# Nanobody variants against a Streptomyces carrier domain-containing protein

The target is a carrier domain-containing protein from Streptomyces.

Target sequence: MSSSAARGSGSDVDRIVTGHWRDTLQLDDDYEDYTFYELGGTSLTAAQLVLTLGRELGCRISVQAVADNPTLRQFRAHVLSIAAQAGA

Starting nanobody, numbered sequentially along the chain: QVQLQESGGGLVQAGGSLTLSCAVSGLTIDNYIIGWFRQAPGKEREFVAAIRWRIGQTYYTDSVKGRFTISRDNAKNTVFLQMNSLKPEDTAVYYCAAIPLFNLGNRYQASGYDYWGQGTQVTVSS

Predicted starting complex, target first:
């Protein structure tokens, strides 16, 4: 069984998700409890975010994931769960 | 009706300070970035500073960093530009402007802003 750096520790997944979230929304802090759309996100940027994360983390993330988990806190937890399942 | 009304311009000596104000009405301001642009004679409007209303995150052009501070009063829907250590090259008409948050990628370009004030003159004498 090979170790996957892309699915390693939860802190790596959290850092990767947070980084792309902040880059997409041009943020200088996490602002963890604002929604993606309150921070200037659009359906297009949500789709771009989940595609980028899916490629980097080696798992499929639905565009619906942003709608269902609209804050960084919620979205990060959801993506961590997806990445953990893909690694199992 | 969207209105942006600047005030606080005037004549000041180099090294001095001045505070500009911009009262904003007629829009849901939480969904906007409010910016300051300036236009010197014979030049195009140039970006000075901006603030994302909802979260208070700020942006500055390099030539004013450390000298100018943009801030807001949520209760009054008012933006302030505190200008310190003023130089003659800061002489311009200063404009307040508003750009929708969904267009934040264009926040540095005057062409991205939908709403503009009438401007207030700042003159810095040597």
């Amino acid at each position: 069984m090979s170790s996957s750096a892309a699915r390693g520790s939860g802190s790596d997944v959290d850092r990767i998700v947070t980084g792309h979230w902040r880059d997409t929304l041009q943020l200088d802090d996490d602002y963890e409890d604002y929604t993606f759309y309150e921070l200037g996100g659009t359906s297009l940027t949500a789709a771009q975010l989940v595609l980028t994360l899916g490629r980097e983390l080696g798992c499929r993330i639905s565009v619906q994931a942003v709608a269902d988990n609209p804050t960084l806190r919620q979205f990060r937890a959801h993506v961590l769960s997806i990445a953990a399942q893909a690694g199992a | 009706q969207v209105q942006l009304q600047e005030s606080g311009g005037g004549l000041v000596q180099a090294g001095g300070s001045l505070t500009l104000s911009c009262a904003v009405s007629g829009l849901t301001i939480d969904n906007y970035i409010i910016g300051w642009f300036r236009q010197a004679p014979g030049k195009e409007r140039e970006f000075v500073a901006a603030i994302r209303w909802r979260i208070g995150q700020t942006y500055y052009t390099d030539s004013v960093k450390g000298r100018f501070t943009i801030s807001r009063d949520n209760a009054k829907n008012t933006v302030f530009l505190q200008m310190n250590s003023l130089k003659p090259e800061d002489t311009a008409v200063y404009y307040c402007a508003a750009i929708p948050l969904f267009n934040l990628g264009n926040r540095y370009q005057a062409s991205g802003y939908d709403y503009w004030g009438q401007g207030t003159q700042v003159t810095v004498s040597s």

Every structure and every effect on binding described here comes from computation, not from measurement.

## 1. R54N, F102Y, G105N

Together, R54N in CDR2 and F102Y and G105N in CDR3 are predicted to be beneficial. The shorter N54 keeps arginine's hydrogen bond to the backbone of target E38 but gives up its packing against target Y34 and E38. Y102, like phenylalanine, only grazes target G40 and T42, while N105 adds a light contact with target Q26.

Elsewhere, binder L104 now rests against target G40 and binder R107 against target Q26. A closer fit of CDR3 may explain the gain, though no single replacement can be credited. This variant becomes the parent.

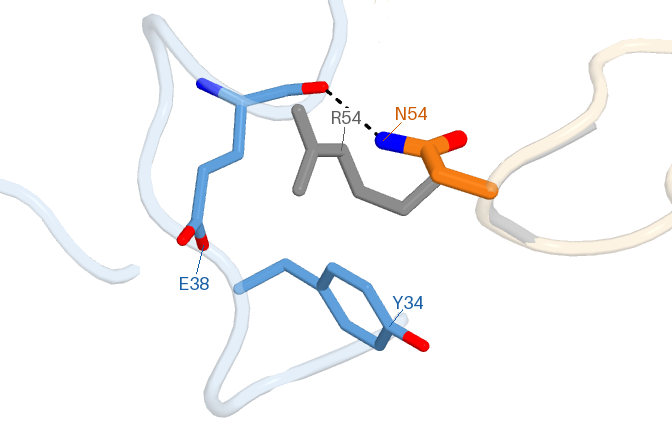
R54N beside target Y34 and E38, with the old side chain in gray, the new one in orange and target residues in blue. These views use one predicted model apiece and draw its polar contacts as dashes; the text follows the consensus of the predictions, so the two can differ.

## 2. L101V

L101V, in CDR3, is predicted to be beneficial. Leucine lies against target L39 and G40, whereas valine reaches only G40. In CDR2, N54 gains a backbone hydrogen bond to target Y34, and R52 loses its bond to the backbone of target Q26. The smaller side chain may let the loops settle differently, but these mixed changes do not clearly explain the gain. V101 is carried forward.

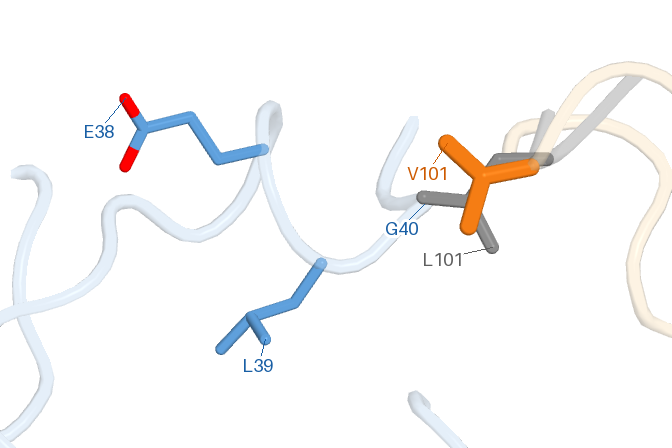
L101V with target E38, L39 and G40.

## 3. R52F, Q57H

The CDR2 pair R52F and Q57H is predicted to be strongly deleterious. In the parent, R52 hydrogen-bonds to the backbone of target L25 and L39. Binder Q57 does the same with target Q26 and D28, while lying along L27 and D28.

The variant cannot be placed reliably on the target. Phenylalanine has no side-chain donor and histidine is more rigid than glutamine, so lost backbone bonds are a plausible cause. The parent is unchanged.

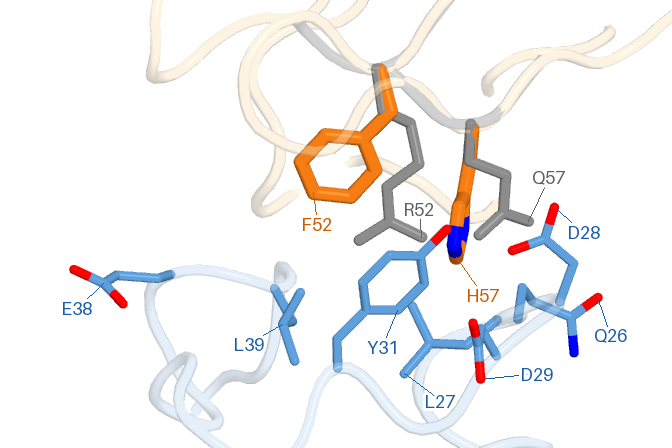
Q57H and R52F laid onto the parent's pose, near target Q26, L27, D28 and L39.

## 4. L104I

In CDR3, L104I is predicted to be deleterious. Leucine sits against target Q26 and G40, but isoleucine only brushes L25 and Q26. As the two side chains are isomers, shape is the likely issue: branching next to the backbone may leave less bulk where the target can meet it. The parent keeps L104.

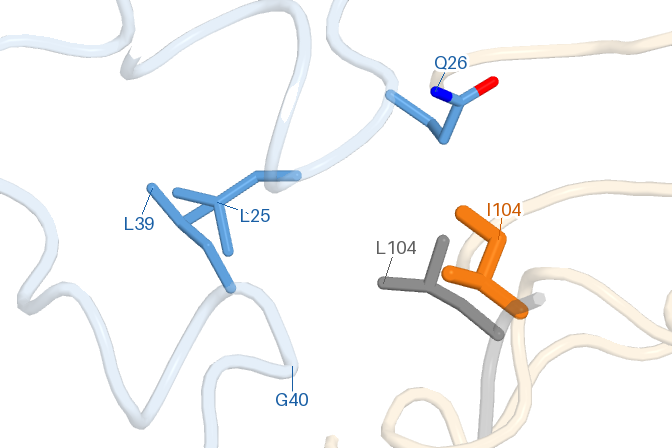
L104I with target L25, Q26, L39 and G40.

## 5. I55L, Y102N, L104I

A strongly deleterious effect is predicted for I55L, Y102N and L104I combined. The parent's I55, in CDR2, nestles against a hydrophobic patch formed by target Y31, Y34 and L39, while its Y102 is peripheral. No dependable binding arrangement emerges for the variant. L104I is already unfavorable alone, and reshaping position 55 may compound it, but the contributions cannot be separated. The variant is dropped.

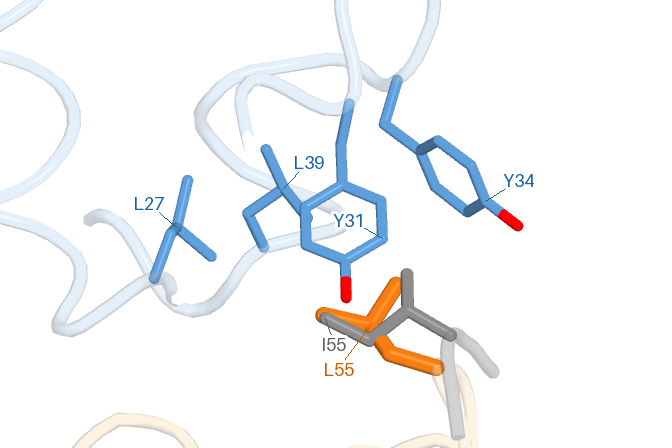
I55L among target L27, Y31, Y34 and L39.

## 6. V101A

V101A is predicted to be strongly deleterious. Valine's packing against target G40 dwindles to a glancing contact with alanine. Glycine leaves its backbone accessible, and a lone methyl group is probably too small to cover it. Since valine also outperforms leucine, this position seems to favor an intermediate size. V101 stays.

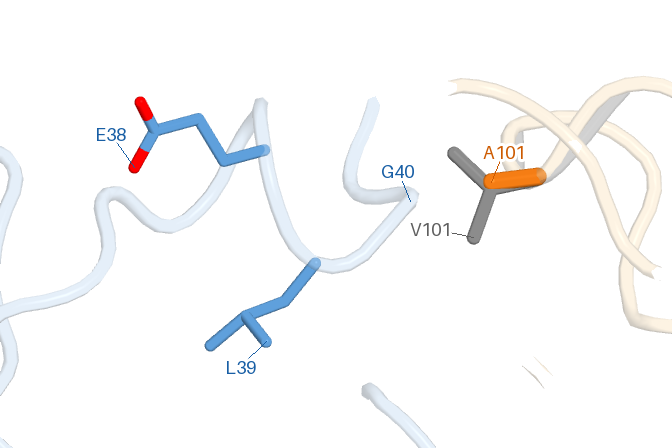
V101A beside target E38, L39 and G40.

## 7. Q57Y

For Q57Y alone, the prediction is strongly deleterious. Glutamine's amide can both donate and accept hydrogen bonds, which suits the loop backbone at target Q26 and D28. With tyrosine, the modelled complex is too uncertain for contacts to be assigned. A bulky ring probably cannot reproduce the amide's geometry, and the parent retains Q57.

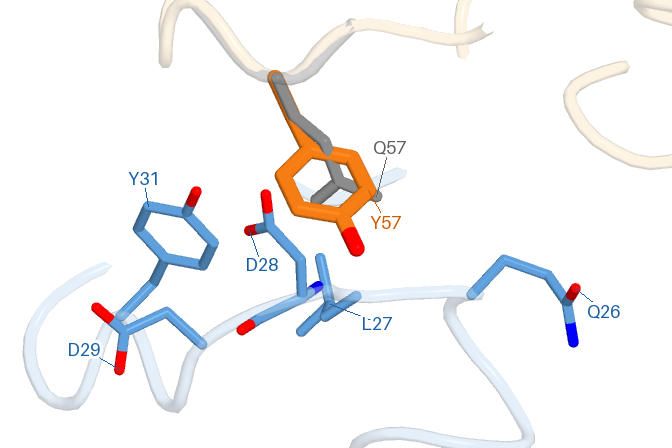
Q57Y overlaid on the parent's pose, with target Q26, L27, D28, D29 and Y31.

## 8. N54L, L104F

The variant carrying N54L and L104F is predicted to be beneficial. L54 trades asparagine's hydrogen bonds with target Y34 and E38 for packing against the same residues. F104 keeps leucine's contacts with target Q26 and G40 and extends to L25.

Both replacements bring more nonpolar surface to the interface, which may outweigh the lost bonds, although their separate shares are unknown. Both enter the parent.

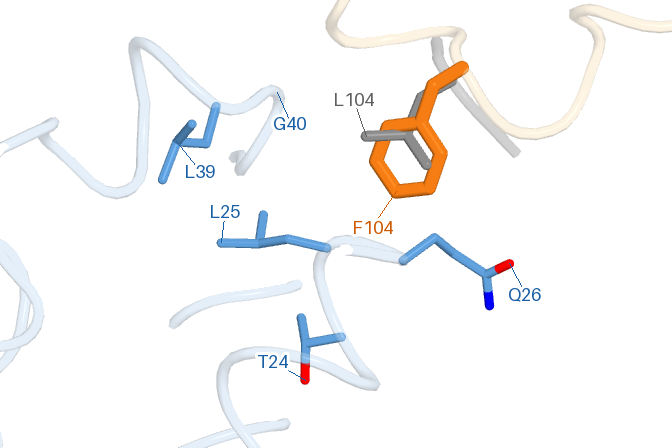
L104F with target T24, L25, Q26, L39 and G40.

## 9. Y102N, R107S

A beneficial effect is predicted for the CDR3 replacements Y102N and R107S. In the current parent, Y102 lies against target G40, and the smaller asparagine preserves that contact. Binder R107 by now only skims target Q26, and serine makes no lasting contact.

The contacts do not explain the gain, though they suggest that neither large side chain is needed. This variant is the new parent.

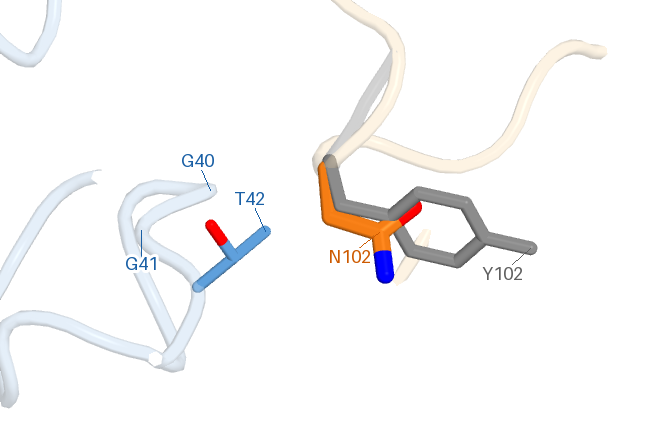
Y102N next to target G40, G41 and T42.

## 10. F104I, S107A

F104I with S107A is predicted to be deleterious. Where phenylalanine spans target L25, Q26 and G40, isoleucine holds only Q26. Binder position 107 has no persistent target contact as either serine or alanine. Loss of the ring is therefore the likelier cause, in keeping with isoleucine's showing in variant 4. Neither replacement is kept.

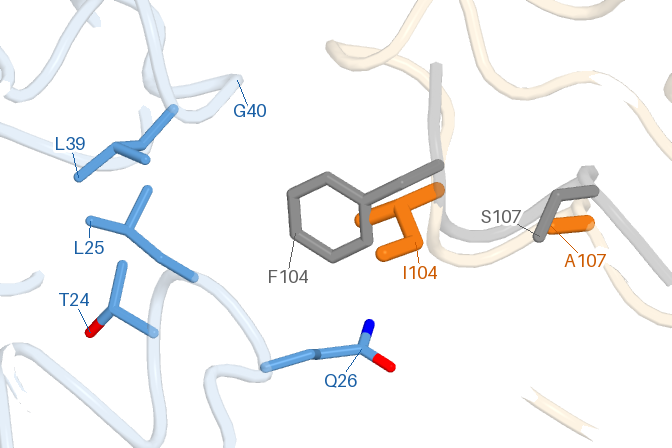
F104I and S107A, shown with target L25, Q26, L39 and G40.

## 11. I55M

On its own, I55M is predicted to be strongly deleterious. Isoleucine fits against target Y31, Y34 and L39, while the methionine variant has no trustworthy placement. Methionine is also hydrophobic, but it is longer, unbranched and more flexible. The patch thus appears to need a particular shape as well as nonpolar character. I55 remains.

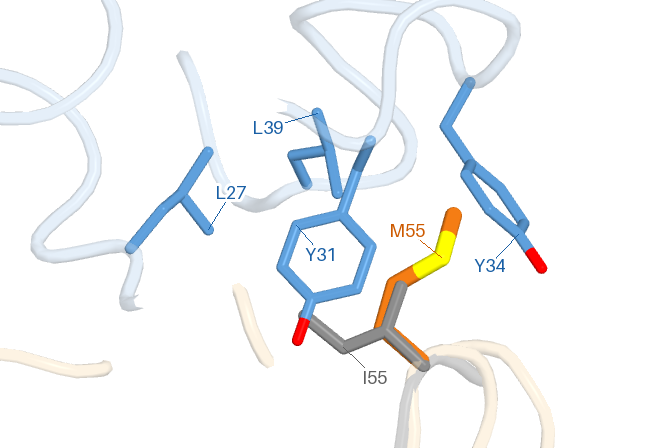
I55M laid onto the parent's pose, among target L27, Y31, Y34 and L39.

## 12. F104V

The predicted effect of F104V is strongly deleterious. Valine stays against target Q26 but loses L25 and G40. With no other replacement involved, this variant shows directly that the side chain at binder position 104 matters, and valine is probably too short to bridge these separate stretches of the target. The parent stands.

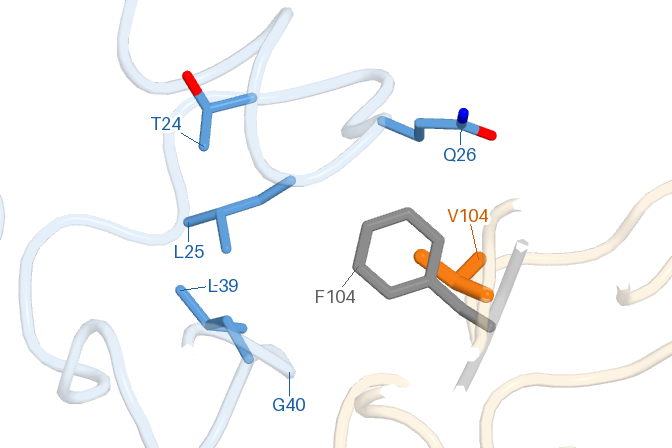
F104V with target T24, L25, Q26, L39 and G40.

## 13. F104V, N105P, S111E

Combining F104V, N105P and S111E in CDR3 is predicted to be strongly deleterious. The broad contact of F104 shrinks to a faint touch on target Q26. The parent's N105 now hydrogen-bonds to that same glutamine, whereas proline, which has no donor, merely grazes it. Binder position 111 makes no sustained contact before or after.

F104V is very costly alone, so the cost of the other replacements is unclear. None is carried forward.

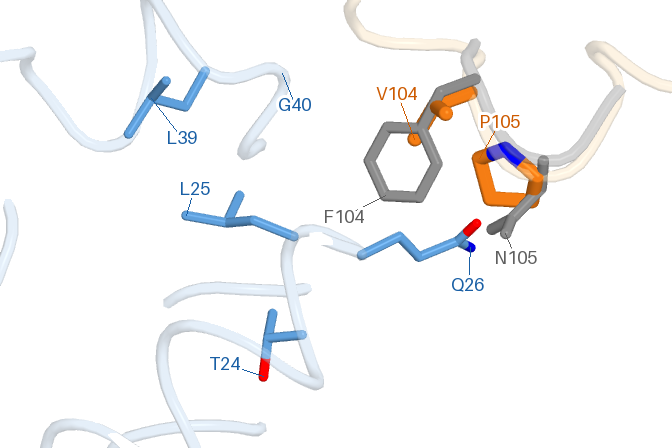
F104V and N105P near target L25, Q26, L39 and G40.

## 14. L54F, Y59W, F104Y

L54F, Y59W and F104Y are together predicted to be strongly deleterious. F54 meets target Y34 and E38 as leucine does, and W59, in CDR2, loses tyrosine's slight contact with target Q26. Y104 preserves the ring's contacts and adds a hydrogen bond to the backbone of target T24.

Meanwhile, the unchanged binder Q57 loses its bond to the backbone of target D28. The larger rings may displace CDR2, and the new bond evidently does not compensate. The parent is retained.

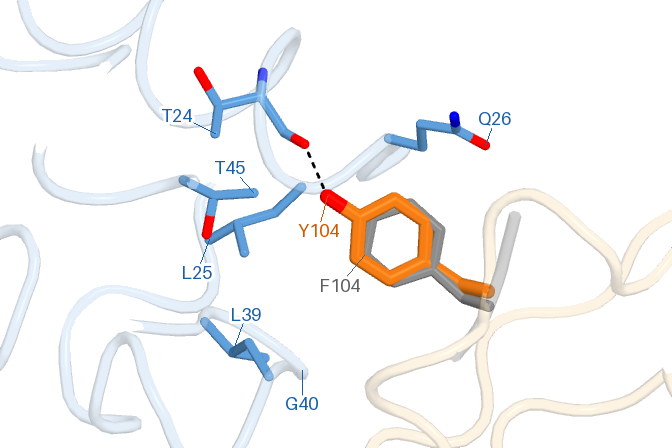
F104Y with target T24, L25, Q26, G40 and T45.

## 15. N102D, F104W

The prediction for N102D with F104W is strongly deleterious. D102 still rests on target G40. W104 keeps target L25 and Q26 but loses G40, and the neighboring binder N105 no longer hydrogen-bonds to Q26.

Tryptophan may be too large to sit as phenylalanine does. Aspartate also brings a negative charge toward a site that includes the acidic target E38, so either replacement could contribute. Both are discarded.

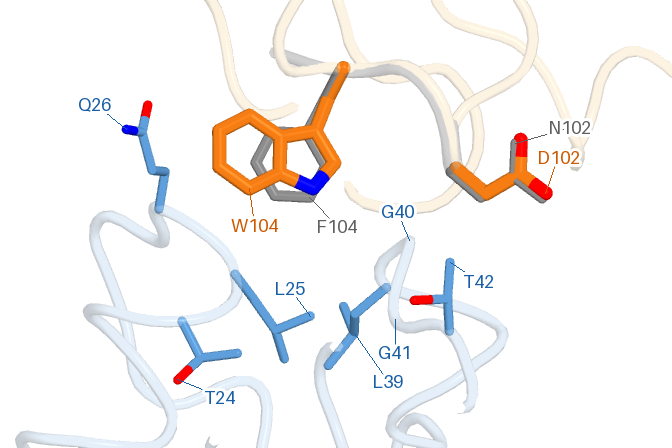
F104W and N102D with target L25, Q26, G40, G41 and T42.

## 16. R52A, I55T

R52A and I55T, both in CDR2, are predicted to be strongly deleterious as a pair, and the variant yields no reliable complex. Alanine cannot supply arginine's bonds to the backbone of target L25 and L39. Threonine keeps isoleucine's branching but offers a smaller, more polar surface to target Y31, Y34 and L39. Either loss might be enough. The parent keeps both residues.

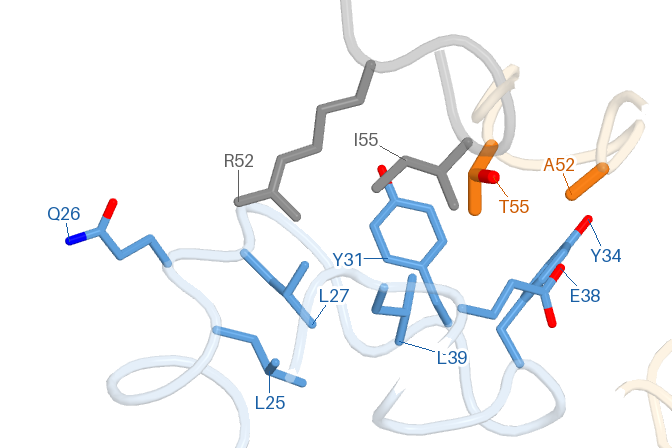
I55T and R52A with target L25, Y31, Y34 and L39.

## 17. I55L, V101I

Pairing I55L with V101I is predicted to be strongly deleterious. The parent's I55 contacts target Y31, Y34 and L39, and its V101 contacts G40, but the variant's position on the target is unresolved.

Both variants containing I55L behave this way, which casts suspicion on leucine's shape without isolating it. The extra carbon at binder position 101 may matter too. The parent does not change.

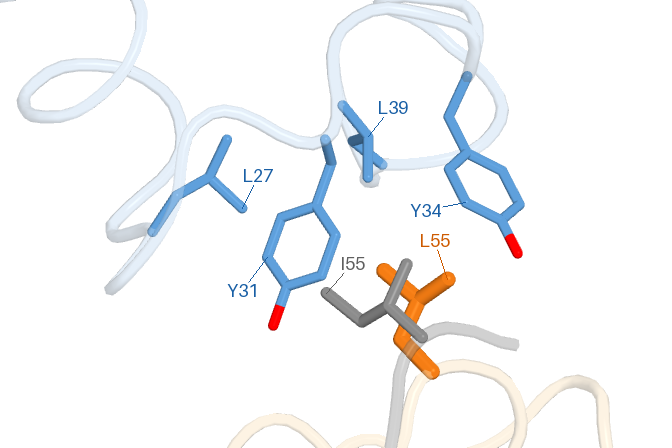
I55L beside target L27, Y31, Y34 and L39.

## 18. L54Y

L54Y is predicted to be strongly deleterious. Tyrosine lies against target Y34 and E38 just as leucine does, so the contacts leave the drop unexplained. Variant 14 also places a ring here and fares badly, suggesting that aromatic bulk fits this spot poorly. L54 is retained.

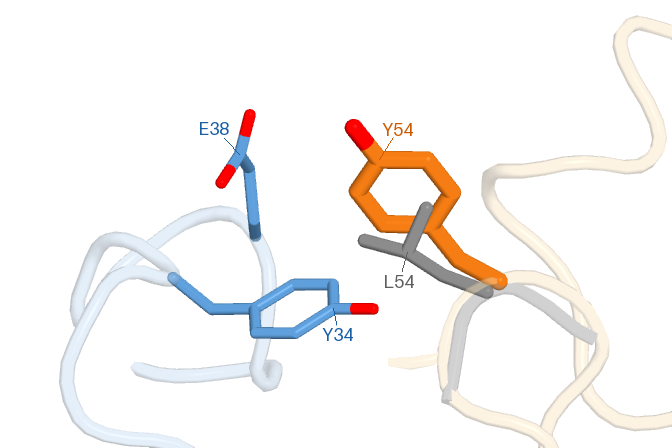
L54Y with target Y34 and E38.

## 19. Q57S, F104I

A strongly deleterious outcome is predicted for Q57S with F104I. Serine loses glutamine's bonds to the backbone of target Q26 and D28 and only lightly meets D28 and Y31. I104 again holds target Q26 alone. Binder R52 regains a bond to the backbone of target Q26 without rescuing the variant.

The drop is larger than in variant 10, which also contains F104I, suggesting an added cost from shortening position 57. Neither replacement is adopted.

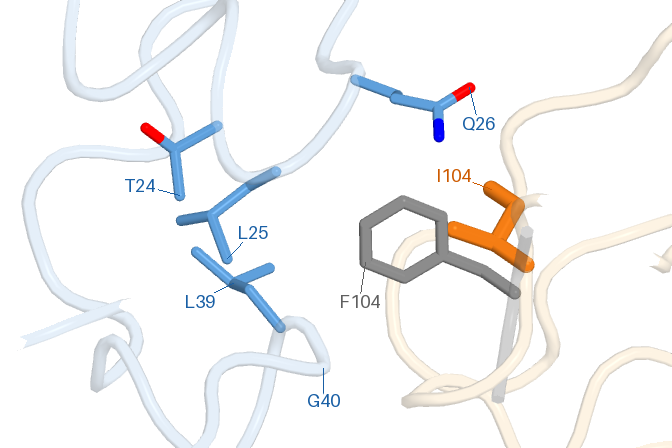
F104I with target T24, L25, Q26, L39 and G40.

## Final design

The best design is variant 9, which differs from the start by R54L, L101V, F102N, L104F, G105N and R107S. The combination is predicted to be strongly beneficial relative to the starting nanobody, and its interface is modelled with confidence.

Final sequence: QVQLQESGGGLVQAGGSLTLSCAVSGLTIDNYIIGWFRQAPGKEREFVAAIRWLIGQTYYTDSVKGRFTISRDNAKNTVFLQMNSLKPEDTAVYYCAAIPVNNFNNSYQASGYDYWGQGTQVTVSS

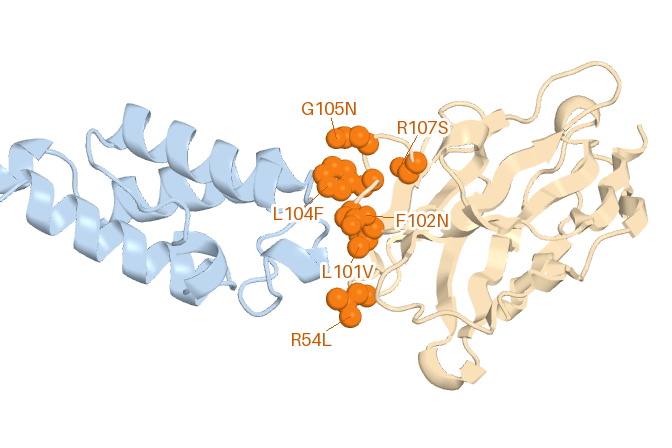
The whole final complex, with the target in pale blue, the binder in pale orange and side chains that differ from the start as orange spheres.

## What this target wants from a binder

In CDR2, the predictions favor long polar side chains that reach the target's backbone: R52 for target L25 and L39, and Q57 for target Q26 and D28. Every variant that replaces either fares much worse, although R52 is never changed alone. Between them, aliphatic residues are preferred, with I55 against target Y31, Y34 and L39, and L54 against target Y34 and E38.

In CDR3, the predictions favor a compact valine at position 101 over target G40 and a phenylalanine at 104 spanning target L25, Q26 and G40. Binder N102 against G40 and N105 bonded to Q26 complete the interface, with a small serine at 107 outside it, though the individual value of these three is not established.

The predictions argue against rings or short side chains at binder positions 52 and 57, aromatics at 54, alanine at 101, and isoleucine or valine at 104. Tyrosine and tryptophan at 104 appear only in unfavorable combinations. At 55, even chemically similar replacements accompany the loss of a reliable complex, so side-chain shape appears to matter alongside hydrophobicity.